# Reading the interface of a minibinder for ribosomal protein uL24

The target is bacterial large ribosomal subunit protein uL24: MKIRKNDTVEVIAGKDRGKRGRVVQTIPRENRVVVEGINLVTRHQKARPTTSRATPQTQTGRVVKPAPLHVSKVMLVCPRCNQRTRIAISFTTDGKRVRTCKKCKEYIDSV

The starting design is a 76-residue minibinder: SYVERRFEEIKRQASSPKDLFNRSADLVPELNNEQLIELSYDLMEEADELGLSIEEFKRYYNKFLRKVDEWIRRNQ

The two are predicted to dock like this:
Amino acid sequence: MKIRKNDTVEVIAGKDRGKRGRVVQTIPRENRVVVEGINLVTRHQKARPTTSRATPQTQTGRVVKPAPLHVSKVMLVCPRCNQRTRIAISFTTDGKRVRTCKKCKEYIDSV
Amino acid sequence: SYVERRFEEIKRQASSPKDLFNRSADLVPELNNEQLIELSYDLMEEADELGLSIEEFKRYYNKFLRKVDEWIRRNQ
């Protein structure tokens, strides 16, 4: 997976298309990322599941948080040219992977 | 790449922007994760080049998105 934590990405598909956000977590085994402010879901958190459940009064446990999003639905935003772009992978003579922007050809990661 | 060749074929064969999206959606089940990402990007770039309105894109993308979501469920 070429997208890393702290990358800025733009959503290219779904309800959040066109929005940008920072990657706060990656889930490489699932090819998913969590993006700040993107794919927000509302959860109902139960406080008392067995005794005093009142239907209209259960809102006190509501939590809004970003849910994981598959990497096919986002593109990197290059920090140099500020455009969404594909990532090219190169290797240094030491075998270290470096990421470059396919549009502006600059390194995506700082030295 | 495999996806690059197949998408070029799809572009040549498609009779309309809608057909382009439908043919692309039909390719999804054959792909691995890297290929799925490549196809998704190719299709988005082509849609931008065609100048599709937001409403056209949303309408045509629906079938492709359903296939992608189905793929994700199977490849968990």

The site on the target combines a small nonpolar patch, around Ile12, Val71, Val74 and Met75, with the basic side chains of Arg17, Lys73, Arg84 and Arg86 and the polar Asn31, His70 and Ser72. The binder faces it with helices 3 and 4. All structures and binding outcomes here come from computation, not experiment. Each round compares a variant with the incumbent, the best design so far.

## The binder's tail and the basic side chains

What does Q76D do at the end of the binder? It scores level with the incumbent and is not kept. Gln76 only grazes the target's Arg32, whereas Asp76 forms a salt bridge with it. An ion pair on a terminal loop may be too mobile and exposed to add much.

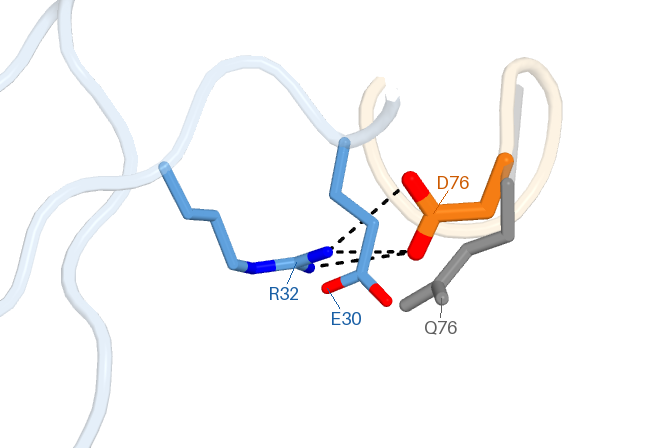
Q76D beside target Glu30 and Arg32, with the old side chain gray, the new one orange and target residues blue. Only one of the repeated predictions is pictured each time, with dashes for its possible hydrogen bonds; only those that persist from model to model count as bonds in the text.

How do D42H in helix 3 and Y61I in helix 4 fare together? The pair scores far below the incumbent. Beforehand, Asp42 forms a salt bridge with target Arg86 and Tyr61 rests on target Ala13; afterward, the binder cannot be placed reliably. Losing the charge is a plausible cause, but the two substitutions cannot be judged separately.

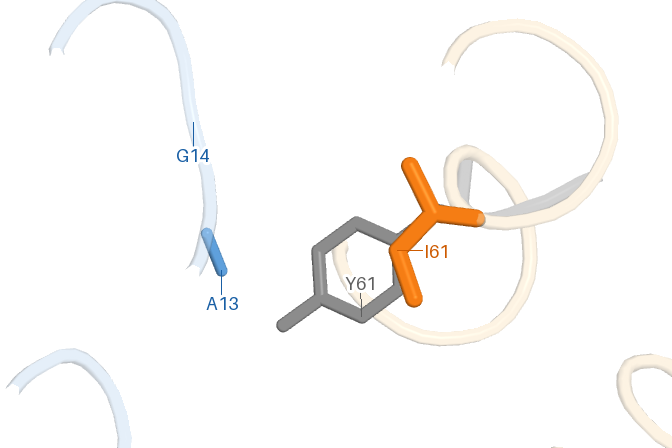
Y61I near target Ala13 and Gly14.

What happens when L65D puts an acid on helix 4? The variant scores far above the incumbent and replaces it. Leu65 hardly reaches target Lys73, while Asp65 makes a salt bridge with it. A carboxylate probably suits this positively charged neighborhood much better than a poorly packed hydrocarbon.

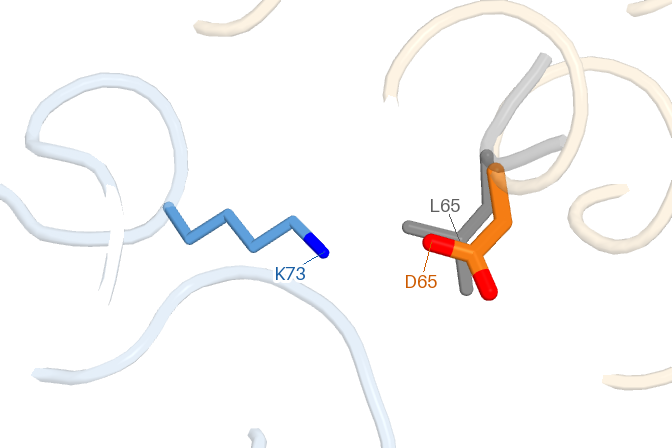
L65D beside target Lys73.

What about two further acids on that helix, F57E and I72E? Together they score about even with the incumbent, which stays. Phe57 lies against target Arg17, and Glu57 instead pairs with Arg17 and Arg84. Position 72 trades packing on target His70 for salt bridges to Arg32 and Lys73. Helix 3 gains some contacts, but binder Asp65 loses Lys73, Tyr61 leaves Ala13, and Asn33 loses its hydrogen bond to Asn31. The gains and losses may cancel.

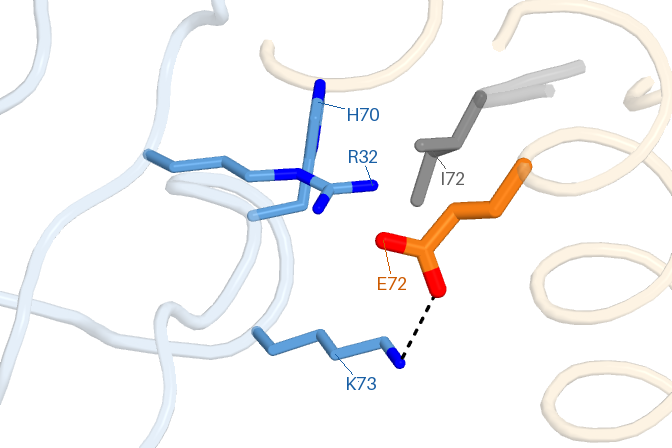
I72E among target Arg32, His70 and Lys73.

## Packing around the target's His70, Val71 and Ser72

Where does I37S, combined with I72M, leave the design? It scores far below the incumbent. Ile37 had nestled against target Val71 and Ser72, and Ile72 against His70, but the variant has no dependable modelled arrangement. Serine may be too small and polar to replace isoleucine, though Met72 could share the blame.

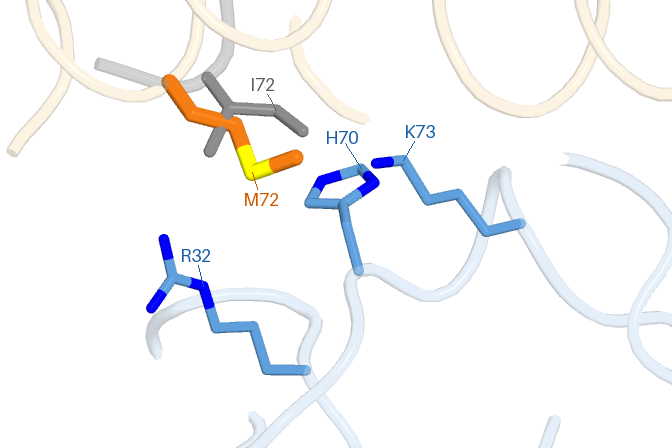
I72M with target Arg32, His70 and Lys73.

How does the design respond to Y61D with I72V? It scores roughly the same, and neither substitution is retained. Val72 preserves the contact with target His70. Position 61 exchanges packing on target Ala13 for a hydrogen bond to the Gly14 backbone, and binder Ser40 settles against target Ser72. Both edited positions appear to tolerate smaller side chains.

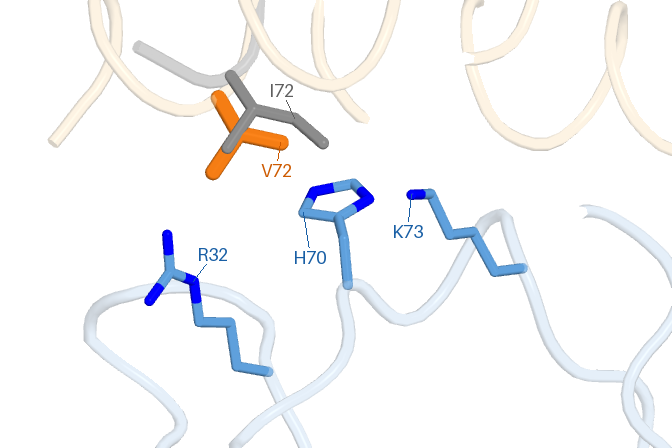
I72V near target Arg32, His70 and Lys73.

What comes of L36N in helix 3? This variant scores far below the incumbent. Leu36 sits against target Ser72, and with asparagine there the prediction yields no trustworthy complex. The residues are similar in size, so leucine's nonpolar surface or its greater preference for helices may be what matters.

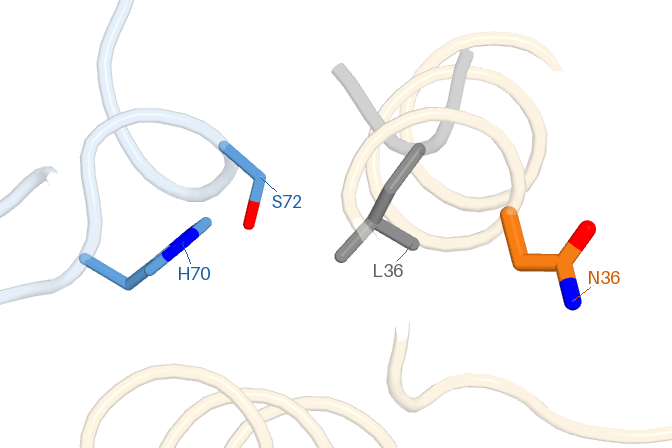
L36N near target His70 and Ser72, with the variant laid onto the earlier design's pose.

How does I37L, a swap between isomers, compare? Leucine scores below the incumbent. Both side chains touch target Val71 and Ser72, so the contacts do not explain the drop. Isoleucine's branch at the beta carbon, next to the backbone, may simply fit better.

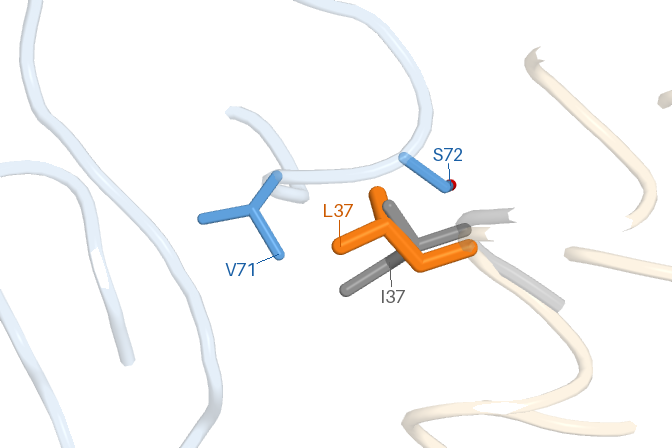
I37L against target Val71 and Ser72.

## The target's Arg86 and the loop around Arg17

What is the effect of lengthening a binder acid through D42E? The longer version scores below the incumbent. Glu42 retains the salt bridge that Asp42 makes with target Arg86 and adds packing against it, so no lost contact accounts for the result. Holding a more flexible side chain in place could carry a cost.

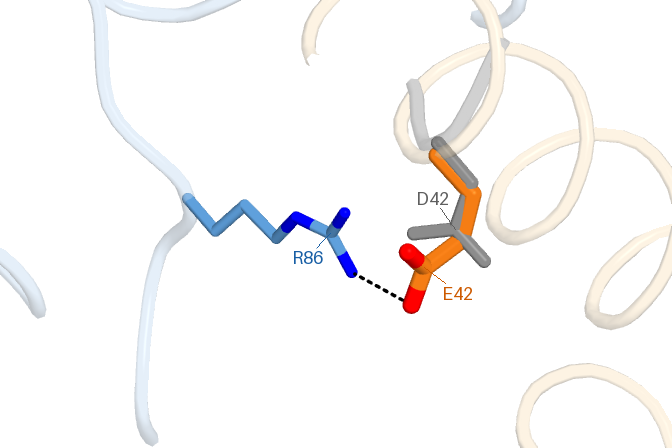
D42E beside target Arg86.

What follows when Y61G and F64W arrive together in helix 4? The pair scores above the incumbent, and both are carried forward. Tyr61's packing on target Ala13 disappears, leaving Gly61 just brushing Arg17. Trp64 skims Ala13, where Phe64 had no consistent target contact. Meanwhile, binder Asp65 leaves target Lys73 for a salt bridge with Arg17 and a hydrogen bond to the Gly14 backbone. That rearrangement may supply the benefit, but neither substitution can be credited alone.

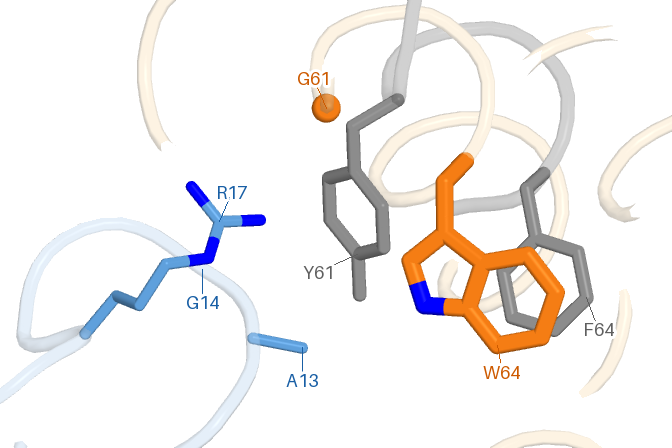
Y61G and F64W near target Ala13, Gly14 and Arg17.

How does Y41R play out in the middle of helix 3? It scores on a par with the incumbent, so tyrosine stays. Tyr41 lies against target Ile12, Met75 and Arg86 and hydrogen-bonds to the Val74 backbone. Arg41 gives up Ile12, keeps the rest and adds a bond to the Val71 backbone. Elsewhere, binder Glu38 and Asp48 gain polar contacts with target Arg86 and Lys103, respectively. Arginine's long stem and donor tip seem able to cover much of tyrosine's job.

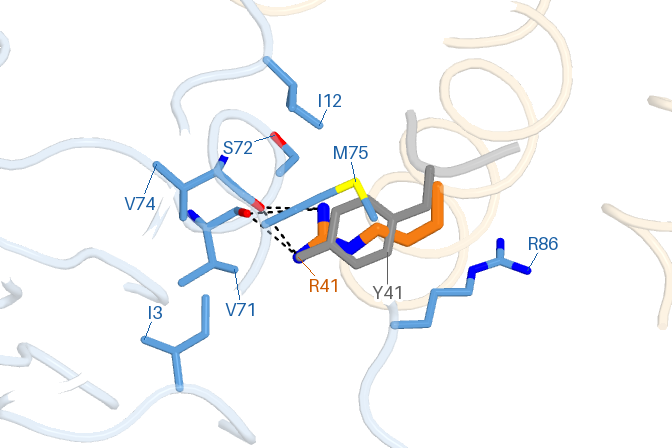
Y41R among target Ile12, Val71, Val74, Met75 and Arg86.

What does F57E do on its own? It scores above the incumbent and takes over. Like Phe57, Glu57 leans on target Arg17, but it also forms salt bridges with Arg17 and Arg84, a likely source of the gain. Binder Ile37, Glu38 and Tyr41 pick up contacts too. The earlier tie involving F57E included I72E and lacked Gly61 and Trp64, which suggests that a substitution's value depends on its company.

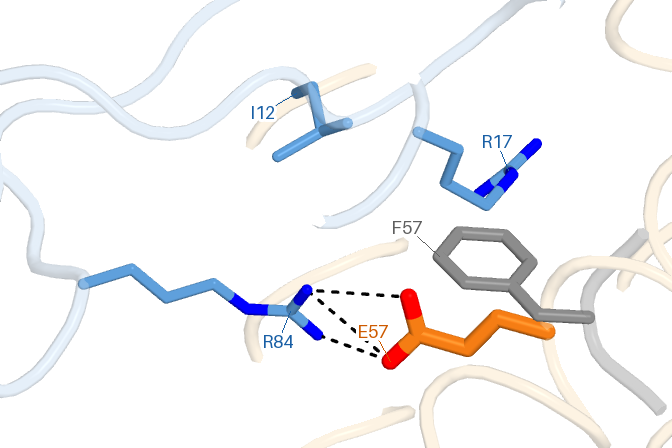
F57E with target Ile12, Arg17 and Arg84.

## The face of helix 3 and its flanks

Where do I37W and I72V land as a pair? They score below the incumbent. Ile37 touches target His70, Val71 and Ser72, while Trp37 keeps only Val71 of these and reaches to Met1. Val72 holds target His70 but drops Lys73, and binder Glu38, Tyr41 and Glu45 also lose contacts. Since Val72 was tolerated in another pairing, the bulky tryptophan is the likelier cause, though this round does not isolate it.

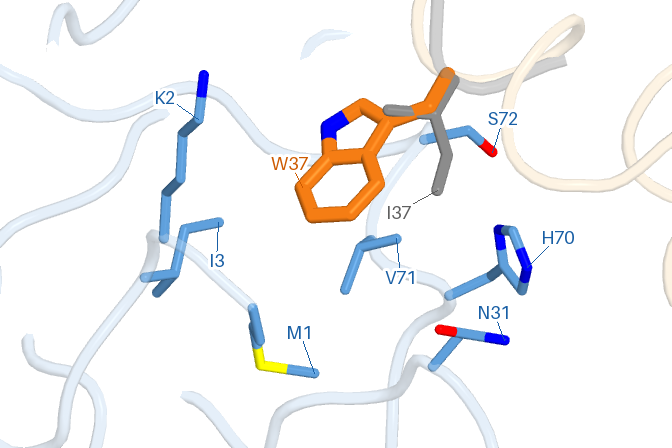
I37W near target Met1, His70, Val71 and Ser72.

How does the interface take M44W? Tryptophan here scores far below the incumbent. Met44 fits against target Ile12, Met75 and Arg84, whereas Trp44 touches Ile12 and Arg17. Binder Ser40 gains a hydrogen bond, but Ile37 and Glu38 lose contacts and Glu45 loses its salt bridge to target Lys102. The rigid ring probably cannot follow the surface as methionine does.

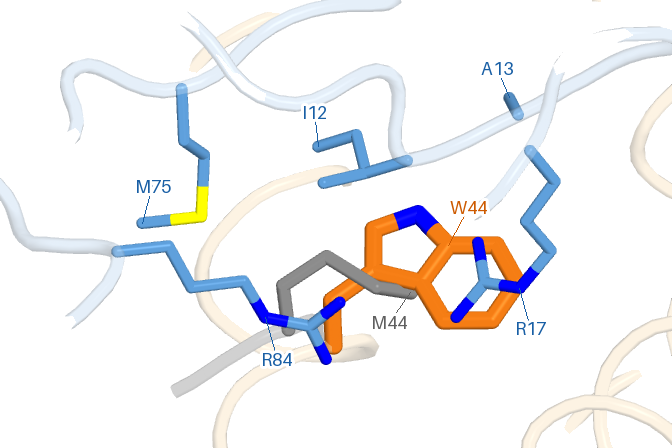
M44W among target Ile12, Arg17, Met75 and Arg84.

What does I54Y bring to the start of helix 4? It scores about level and is set aside. Ile54 touches target Gly18; Tyr54 does too, while also packing against Arg17 and bonding to its backbone. Binder Glu57 and Lys58 lose their own packing on that arginine, so the tyrosine may merely redistribute contacts.

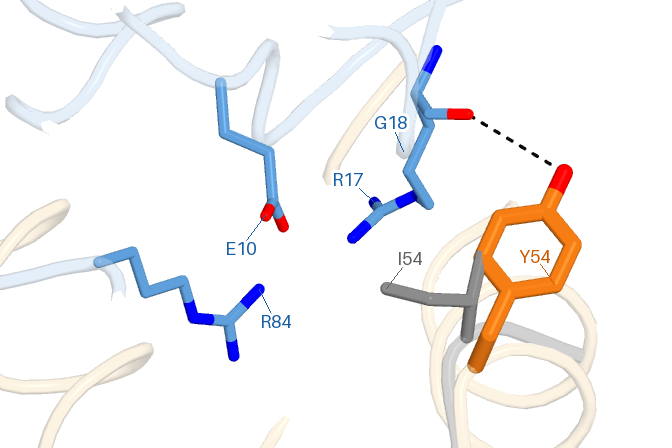
I54Y near target Glu10, Arg17, Gly18 and Arg84.

And N33Q, at the start of helix 3? The variant scores much like the incumbent, which remains. Gln33 preserves Asn33's packing on target Asn31 and its hydrogen bond to His70. It also rests against His70, while binder Trp71 loses that contact. Either amide appears to serve.

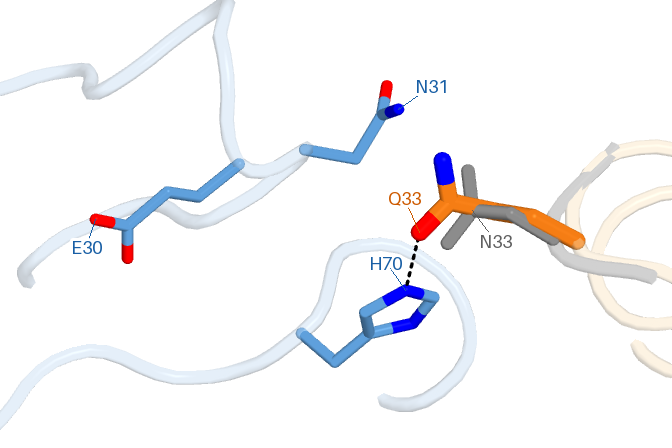
N33Q beside target Glu30, Asn31 and His70.

What happens with D48W at the other end of the helix? It scores far below the incumbent. Asp48 forms salt bridges with target Arg84 and Lys103; Trp48 lies against Arg17 instead, and the binder shifts position. New salt bridges form at binder Glu38 and Asp65, but Asn33 and Leu36 lose their hold on the target. Asp48 may help keep the whole helix in register, although lost charge and added bulk cannot be separated here.

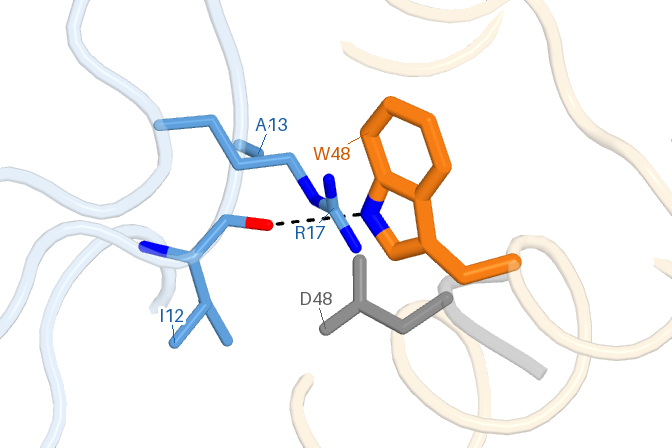
D48W near target Ile12, Ala13 and Arg17, with the old binder laid onto the new pose.

How does the binder fare with I37V? Valine scores about even with the incumbent and is not adopted. Of Ile37's contacts with target His70, Val71 and Ser72, only the last survives, and binder Glu38, Tyr41 and Glu45 lose contacts as well. The tie is hard to explain from contacts alone, but valine shares the beta branch that leucine, serine and tryptophan lack.

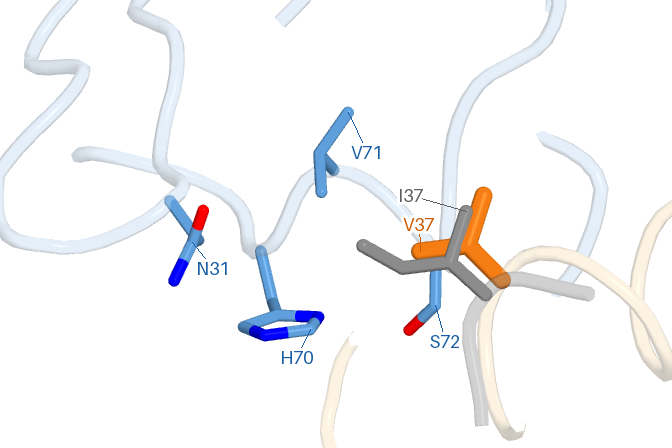
I37V with target Asn31, His70, Val71 and Ser72.

## The whole interface

The best design overall carries F57E, Y61G, F64W and L65D, and its confidently predicted interface scores far above that of the start: SYVERRFEEIKRQASSPKDLFNRSADLVPELNNEQLIELSYDLMEEADELGLSIEEEKRYGNKWDRKVDEWIRRNQ

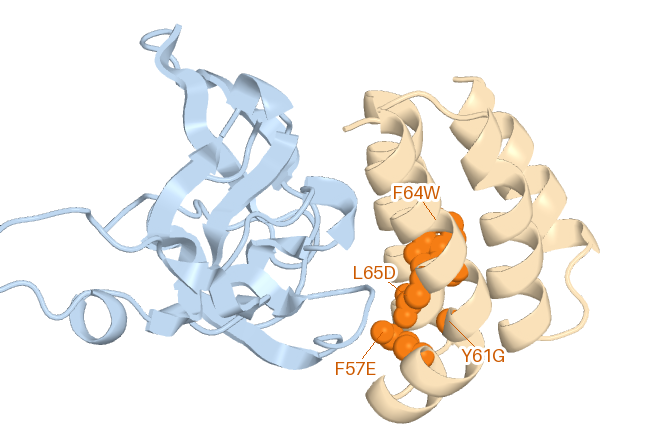
The final complex, with the target pale blue, the binder pale orange and side chains that differ from the start as orange spheres.

The predictions favor a binder with a closely fitted nonpolar strip on helix 3: leucine at 36, a beta-branched isoleucine or valine at 37, and flexible methionine at 44. Position 41 suits a long side chain that both packs and hydrogen-bonds to the target's backbone, as tyrosine and arginine do.

Around that strip, they favor acids facing the target's basic residues: Asp42 for Arg86, Glu45 for Arg86 and Lys102, Asp48 for Arg84 and Lys103, Glu57 for Arg17 and Arg84, Asp65 for Arg17 or Lys73, and Asp69 for Lys73. The case for Glu45 and Asp69 rests on modelled contacts alone. Binder Gly61 and Trp64 are favored as a pair, while positions 33, 54 and 76 allow some latitude.

For predicted binding, the changes to avoid are tryptophan at 44 or 48, asparagine at 36, leucine at 37 and glutamate at 42. Serine or tryptophan at 37 and histidine at 42 also look unfavorable, though each appears only alongside another substitution.